Scientist: What is the target, and which part of it does the binder face?

Colleague: It is an ABM domain-containing protein from Rhodobacterales, possibly one domain of a longer chain. The site combines helix and strand surfaces. Its greasy centre includes I10, F20, F43, F77, L81, I86 and I91. Around that lie the basic residues R70, R78, R89 and K93, with acidic D75 nearby.

Scientist: Here are the two sequences, the binder being a nanobody; residues are numbered sequentially along each chain.
Target: MDVLVVTGVIEVAPEDAETFRVAAARAAKATRSDDEGCLLYAFYEDVEKPGTFRVYEEWRDEEALAAHARAPHMDTFRNALSDVEILRREIGKHDGMNPRGLTD
Starting binder: QVQLVESGGGLVQPGGSLRLSCAASRSLSRFSYMGWYRQAPGKERESVASHDYYGRGYYADSVKGRFTISRDNAKNTVYLQMNSLKPEDTAVYYCTTFSTVDVFASWGQGTQVTVSS

Co-folded model of the target and the binder:
Amino acid sequence: MDVLVVTGVIEVAPEDAETFRVAAARAAKATRSDDEGCLLYAFYEDVEKPGTFRVYEEWRDEEALAAHARAPHMDTFRNALSDVEILRREIGKHDGMNPRGLTD
Amino acid sequence: QVQLVESGGGLVQPGGSLRLSCAASRSLSRFSYMGWYRQAPGKERESVASHDYYGRGYYADSVKGRFTISRDNAKNTVYLQMNSLKPEDTAVYYCTTFSTVDVFASWGQGTQVTVSS
Repeated sequence: MDVLVVTGVIEVAPEDAETFRVAAARAAKATRSDDEGCLLYAFYEDVEKPGTFRVYEEWRDEEALAAHARAPHMDTFRNALSDVEILRREIGKHDGMNPRGLTD
Repeated sequence: QVQLVESGGGLVQPGGSLRLSCAASRSLSRFSYMGWYRQAPGKERESVASHDYYGRGYYADSVKGRFTISRDNAKNTVYLQMNSLKPEDTAVYYCTTFSTVDVFASWGQGTQVTVSS
């Protein structure tokens, strides 16, 4: 078991998309900077569906992910999103296996 | 989608006690936290206490030793026992649930706690 993966889709109301973009960018930067055990953390916006985002995260272990959930910058993030209308979300966690390059 | 229903707020004198309750409309995953944030007029919403699924409580420094969080997973309910209340504890208290995997929190409607003589 090499990494813990968190990934999913988040769809917000069009009028809230910019609020989400700003908040998510700040959260991702803080997460990469401050959270011990964060191996990868990014949000991506669907180029064909503005307001639809994907998150992709990799964590060393469950304790790192738990500490992240309690981090002050995540409190800030959740607060910033408190008025954002979420149309859909589906986010999950799974174990990642040994990654391989395309030419391997 | 989970709904959160708070109760137990009110008016109390300094040094007094209140107990807040918050019930979730459905069972929550073992990755969930249930907890309390508060917001005083003109201030940002701040974390007060949270409780993981397995019995660990976490507290803001300003409330350590005075507040105790507890959680009954069978009832999908979190409690906040607030002792030795001070005027600076006056705020709207919001129940919340969040998890290690979801970037969004669910929030209750808030309950007013006022500490005044």

Colleague: Structures and outcomes here are both computed; nobody has measured binding. In the starting model, CDR3 does most of the work. Binder F104 sits in the greasy centre, D102 forms a salt bridge with target R89, and F98 lies against A69 and R78. Y33 in CDR1 and Y58 in CDR2 both meet R70.

Scientist: Take F31W+F98Y, one mutation in CDR1 and one in CDR3. How is the predicted favourability of binding affected?

Colleague: It is essentially unaffected, so the working design stays as it is. W31 still rests on target K93, as F31 did, and Y98 keeps F98's contacts with A69 and R78. Each swap replaces one aromatic with another, which probably explains the small effect. Framework residue R45 also gains a contact with N79, with no visible benefit.

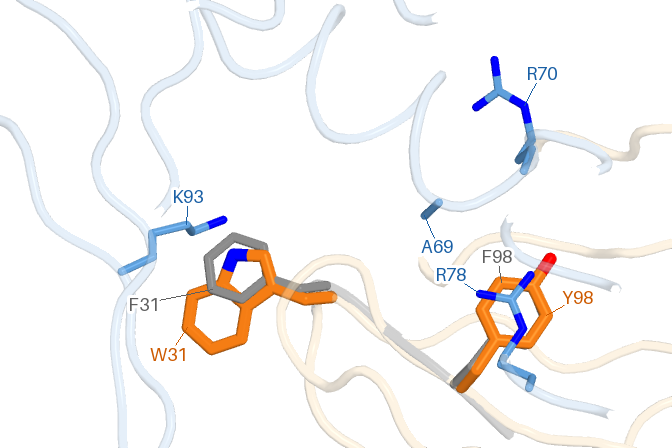
Close-up of F31W+F98Y, with the old side chains in gray, the new ones in orange and target residues A69, R70, R78 and K93 in blue. Throughout, dashed lines are the polar contacts of just the one model drawn; some don't hold up in repeat predictions, and the text doesn't count them.

Scientist: Could F98Y+D102A, both in CDR3, give the binder a tighter hold on the target?

Colleague: No, a looser hold is predicted, and the mutant is dropped. Before the change, D102 pairs its negative charge with target R89. Alanine cannot do that. F98Y made little difference alongside F31W, so losing the acid is the likelier cause, though this pair doesn't prove it. The model doesn't place the mutant reliably enough to read its new contacts.

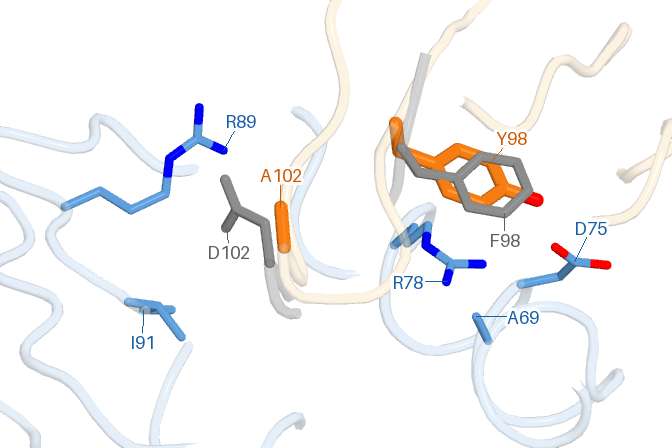
Close-up of F98Y+D102A, with target residues A69, D75, R78, R89 and I91.

Scientist: Next is R30S+Y54D+Y58A, with R30 in CDR1 and the other two in CDR2. Is this mutant predicted to bind the target more strongly?

Colleague: Yes, it appears to bind more strongly, and it becomes the working design. The contacts don't explain why. Positions 30 and 54 have no steady target contact before or after, and A58 loses most of Y58's contact with R70. Elsewhere, Y37 gains a hydrogen bond to R78, S50 gains one to R70, and R45 gains one to N79 through its backbone. Against that, F31 loses its packing on K93, Y33 its hydrogen bond to R70, and Y37 its packing on D75. None of the three mutations can be credited separately.

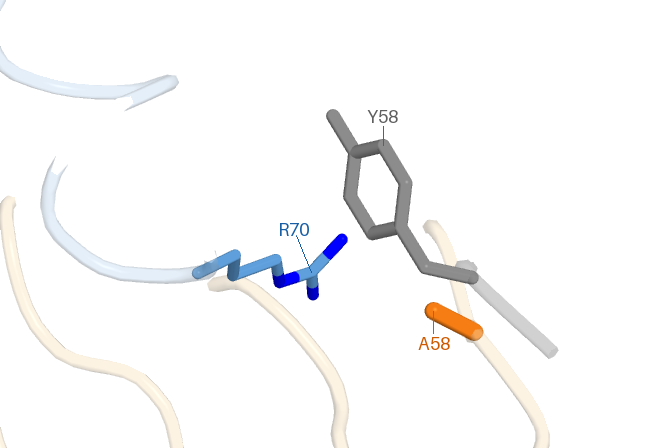
Close-up of Y58A from this mutant, with target residue R70.

Scientist: Does G57A, in CDR2, make the mutant bind more or less avidly than the working design?

Colleague: Much less avidly, according to the prediction, so G57 stays. G57 has no steady contact with the target, so no lost contact accounts for the drop. Glycine allows backbone shapes that alanine doesn't, so the loop may depend on it, but that is only an inference. The mutant's own pose is too uncertain to help.

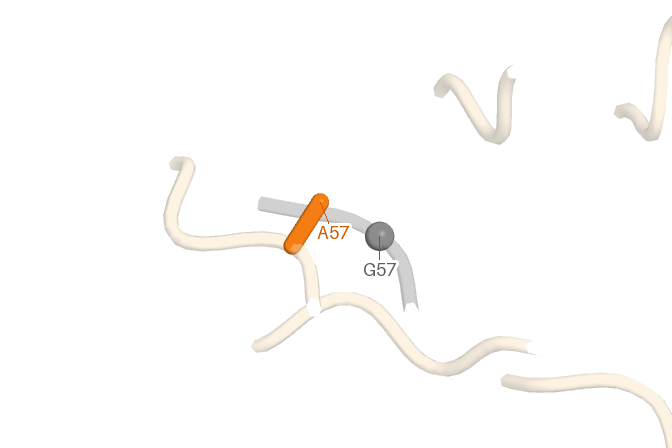
Close-up of G57A, where no target residue is close enough to be drawn.

Scientist: How does S50R+D52S+S99P change the predicted favourability of binding? That is two mutations in CDR2 and one in CDR3.

Colleague: It goes down a long way, and the working design is kept. S50 had a hydrogen bond to target R70, D52 sat at the edge of contact with the same arginine, and S99 was just within reach of A69. Arginine at 50 and the loss of the acid at 52 both make the surroundings of R70 more positive, which plausibly hurts. The three effects can't be separated here, and the new pose is unreliable.

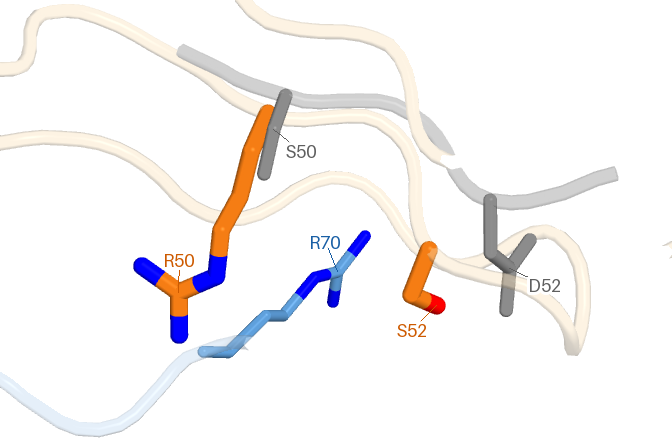
Close-up of S50R and D52S from this mutant, laid onto the earlier design's pose, with target residue R70.

Scientist: Could D52S alone give a tighter hold?

Colleague: No, the predicted hold is much looser, and D52 stays. This single mutation is enough for a large loss, although D52 makes only slight contact with R70. Serine is polar but uncharged, so a negative charge near that arginine may matter even without a modelled salt bridge. The mutant has no dependable pose to test the idea.

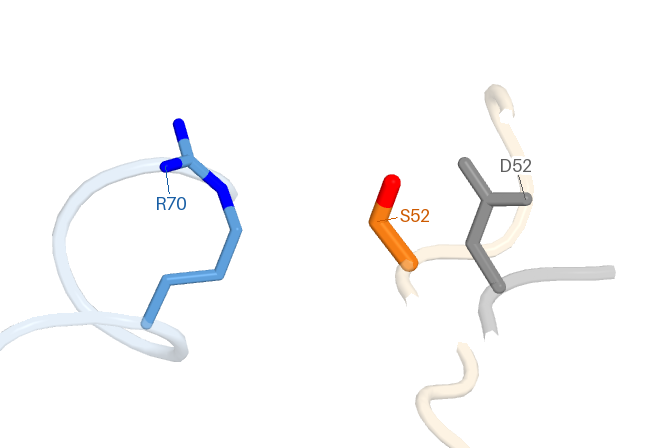
Close-up of D52S, with target residue R70.

Scientist: Is the F31D mutant, changed in CDR1, predicted to bind more strongly?

Colleague: Yes, it appears to bind more strongly, and F31D joins the working design. F31 had only a marginal contact with K93 by this stage, and D31 has no steady contact at all. An acid may simply suit the neighbourhood of a positively charged lysine better than a greasy ring does. Elsewhere, T100 gains packing on A69, while S50 loses its hydrogen bond to R70.

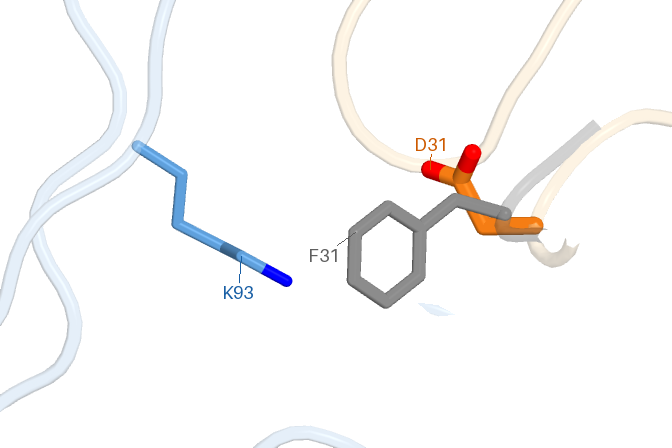
Close-up of F31D, with target residue K93.

Scientist: What about D102T+V103L+F104Y, three neighbours in CDR3? Is it more or less avid than the working design?

Colleague: Far less avid, by prediction, and it is set aside. In the working design, D102 holds its salt bridge with R89. V103 packs on A69 and M74 and makes a backbone hydrogen bond to R78. F104 fills the greasy centre, and its backbone hydrogen-bonds to R89. Threonine removes the charge at 102, a likely part of the loss, but the shares of the three mutations are unknown. The mutant's pose can't be trusted.

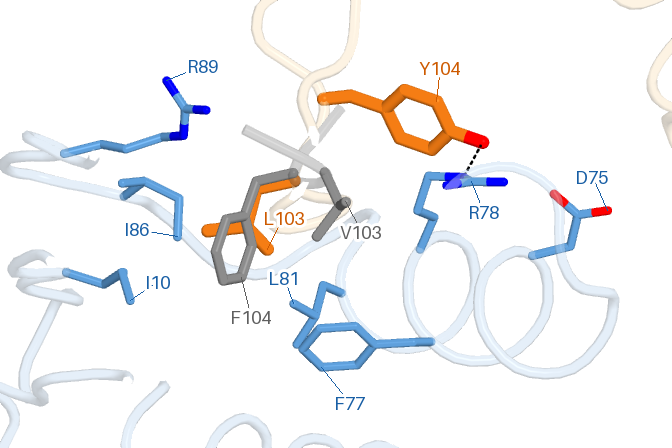
Close-up of V103L and F104Y from this mutant, with target residues I10, D75, F77, R78, L81, I86 and R89.

Scientist: How does V103W on its own affect the predicted favourability?

Colleague: It falls sharply, so V103 remains. W103 actually touches more of the greasy centre: I10, F43, V55, M74, F77 and I91. In exchange, V103's packing on A69 and its backbone hydrogen bond to R78 disappear, and F104 loses F43, F77 and I91. The large ring probably takes space that F104 was using.

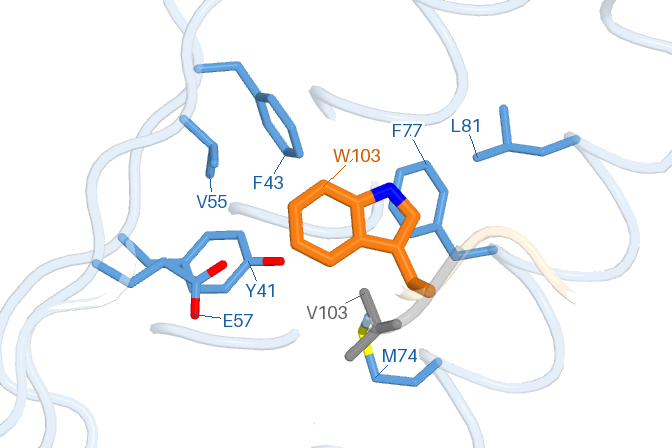
Close-up of V103W, with target residues Y41, F43, V55, E57, M74, F77 and L81.

Scientist: Could V101Y, also in CDR3, tighten the hold?

Colleague: No, a much looser hold is predicted, and V101 is retained. Y101 keeps V101's contacts with I91, G92 and K93 and adds V6, while D31 gains a salt bridge with K93. The cost shows up next door: V103 loses A69, M74 and its backbone hydrogen bond to R78, gaining only F77. The bulkier side chain seems to disturb its neighbour.

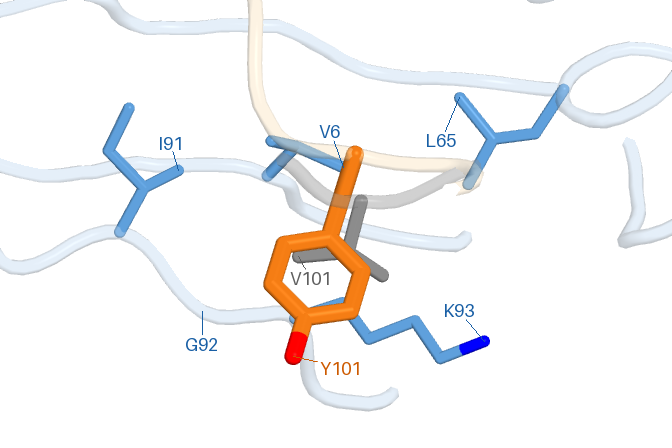
Close-up of V101Y, with target residues V6, L65, I91, G92 and K93.

Scientist: Is the F104N mutant predicted to bind the target more strongly?

Colleague: No, it appears to bind far more weakly, and F104 stays. F104 packs on I10, F20, F43, F77, L81, I86, R89 and I91, the broadest set of contacts in the binder. Asparagine is smaller and polar, a poor match for such greasy surroundings. Its new position isn't modelled with confidence.

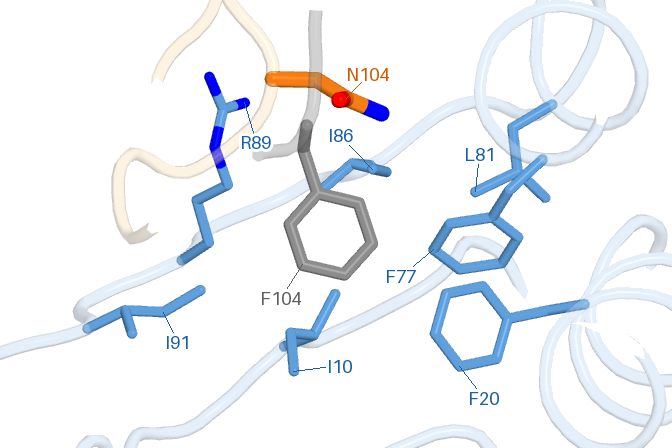
Close-up of F104N, laid onto the earlier design's pose, with target residues I10, F20, F77, L81, I86, R89 and I91.

Scientist: Does D52S+T100S+D102G, spanning CDR2 and CDR3, bind more or less avidly than the working design?

Colleague: Much less avidly, the predictions say, so none of it is carried forward. D52S already caused a large drop alone, in an earlier working design, and D102G removes the acid that pairs with R89. Losing two negative charges near a basic surface fits the result. T100 had packed on L65, A66 and A69, but the effect of T100S can't be isolated, and the pose is unclear.

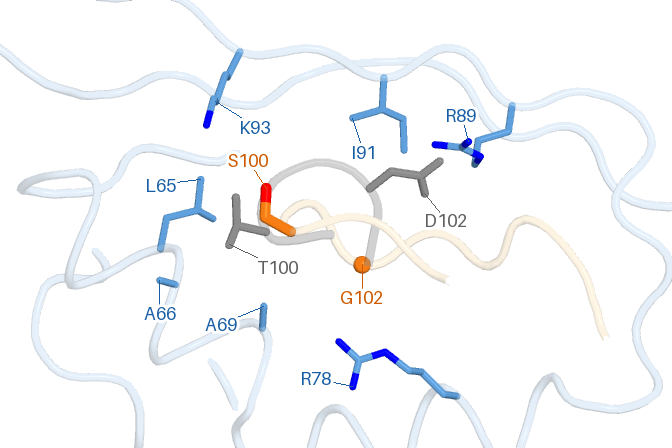
Close-up of T100S and D102G from this mutant, with target residues L65, A66, A69, R78, R89, I91 and K93.

Scientist: How is predicted favourability affected by Y33R+S99D+F104I, one mutation in CDR1 and two in CDR3?

Colleague: It drops heavily, and the working design is unchanged. Y33 both packs on and hydrogen-bonds to target R70, so arginine there would set two positive charges against each other. Isoleucine at 104 is greasy but lacks phenylalanine's ring. Either could contribute, as could S99D, and with no reliable pose the blame stays shared.

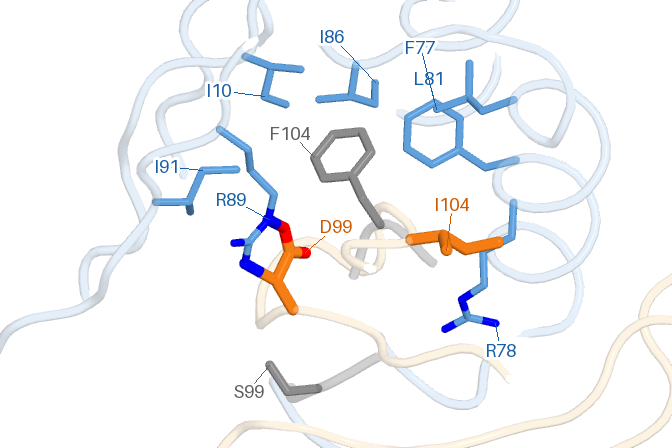
Close-up of S99D and F104I from this mutant, with target residues I10, F77, R78, L81, I86, R89 and I91.

Scientist: Could F98R in CDR3 give a tighter hold?

Colleague: No, the hold is predicted to be far looser, and F98 is kept. F98 lies against A69 and R78. Arginine swaps an aromatic ring for a positive charge beside target R78, so repulsion is a reasonable inference. The model gives no trustworthy pose for R98.

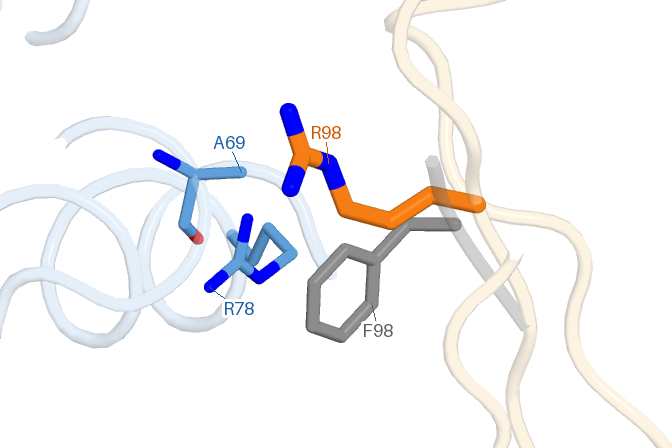
Close-up of F98R, laid onto the earlier design's pose, with target residues A69 and R78.

Scientist: Is V103L, a milder change at 103, predicted to bind more strongly?

Colleague: No, it appears to bind more weakly, so valine stays. L103 keeps A69 and M74 and adds H68, but the backbone hydrogen bond to R78 goes, and F104 loses F43. Even a modest increase in size seems unwelcome here.

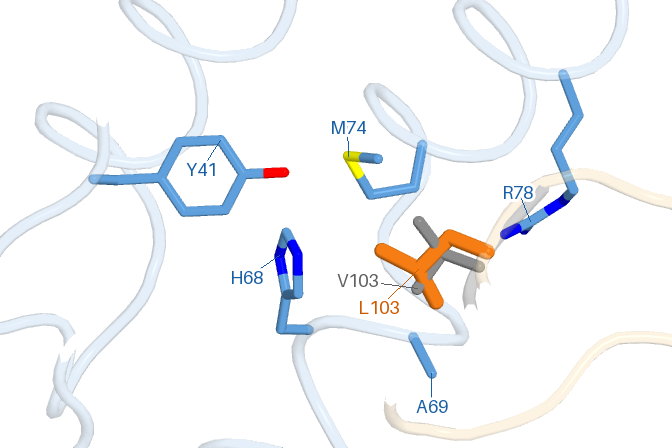
Close-up of V103L, with target residues Y41, H68, A69, M74 and R78.

Scientist: Now A58Y+T100V, in CDR2 and CDR3. Is it more or less avid than the working design?

Colleague: More avid, by prediction, and both mutations enter the working design. A58 had no steady contact, whereas Y58 packs on R70 again. V100 keeps L65 and A66 but gives up A69. The regained aromatic contact may help, as may a greasier side chain at 100, but the pair can't be split.

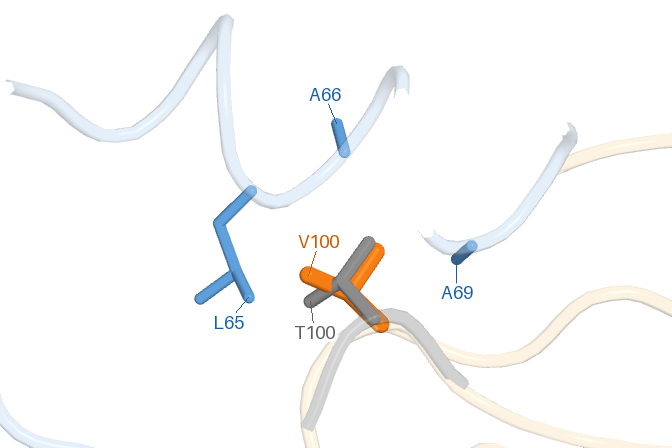
Close-up of T100V from this mutant, with target residues L65, A66 and A69.

Scientist: How does V101L+D102I+S106A, all in CDR3, affect the predicted favourability?

Colleague: It goes down greatly, and the mutant is rejected. V101 packs on I91, G92 and K93, D102 pairs with R89, and S106 only grazes R89. Isoleucine can't replace the acid's charge, which probably costs something, but the other two mutations may contribute. The new contacts can't be read reliably.

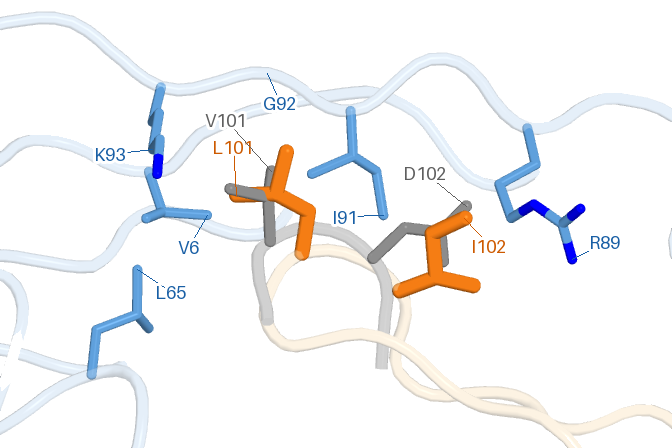
Close-up of V101L and D102I from this mutant, with target residues V6, L65, R89, I91, G92 and K93.

Scientist: Could Y58E in CDR2 give a tighter hold?

Colleague: No, a looser hold is predicted, and Y58 stays. E58 does form a salt bridge with R70, but it replaces the tyrosine's packing there. Y37 also loses its packing on D75, and R45 its contact with N79. The new charge pair apparently doesn't make up for those losses.

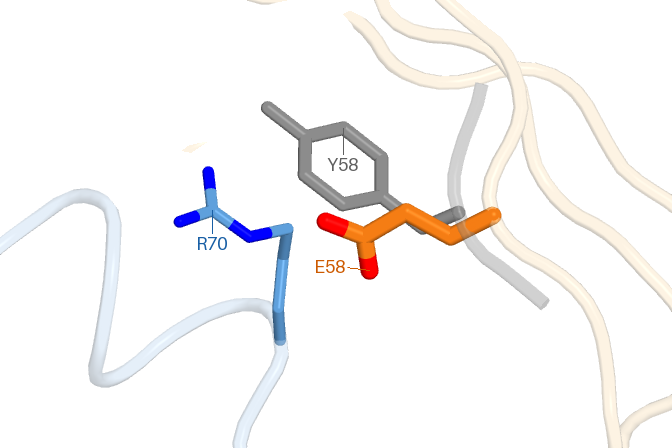
Close-up of Y58E, with target residue R70.

Scientist: Which design comes out best overall, then?

Colleague: The one holding R30S, F31D, Y54D and T100V, with the original Y58 restored. It is predicted to bind far more strongly than the start.
Final binder: QVQLVESGGGLVQPGGSLRLSCAASRSLSSDSYMGWYRQAPGKERESVASHDYDGRGYYADSVKGRFTISRDNAKNTVYLQMNSLKPEDTAVYYCTTFSVVDVFASWGQGTQVTVSS

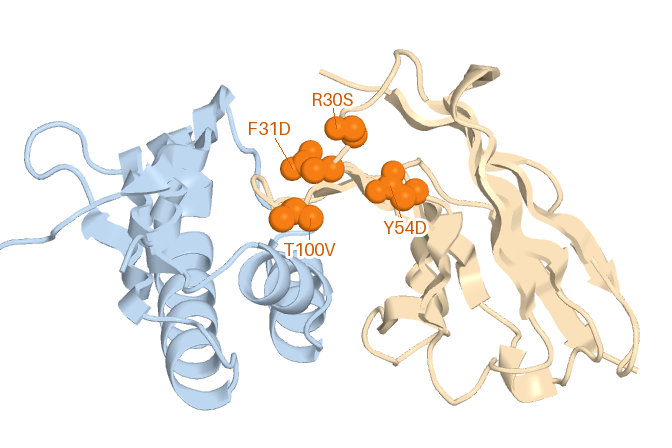
The whole final complex, with the target in pale blue, the binder in pale orange and the side chains that differ from the start as orange spheres.

Scientist: So what does this target want from a binder?

Colleague: The predictions favor a CDR3 with a large aromatic at its core. F104 fills the greasy centre, and asparagine there is very costly; tyrosine and isoleucine appeared only in losing combinations, so they are less clearly excluded. Beside it, 103 wants a compact valine, since both leucine and tryptophan lose ground. V101 also looks best left small: tyrosine hurts, while leucine was tested only in company.

At 102, keep the acid facing target R89. Every mutant lacking it fell, though always with other mutations present. At 98, an aromatic suits A69 and R78; tyrosine seems tolerable, but arginine does not. At 100, valine is promising, though its benefit is tied up with Y58.

Around R70, keep D52, whose loss alone is damaging, and avoid adding positive charge. Y33 and Y58 offer aromatic contact there. Glutamate at 58 is worse than tyrosine, but alanine once arrived in an improved mutant, so tyrosine's own value is less certain. Near K93, aspartate at 31 is favored over phenylalanine.

Finally, leave G57 alone even though it touches nothing. Avoid trading the acids for neutral residues, putting arginine beside the target's arginines, or crowding F104 with bulkier neighbours. More contacts at one position don't guarantee a better predicted interface.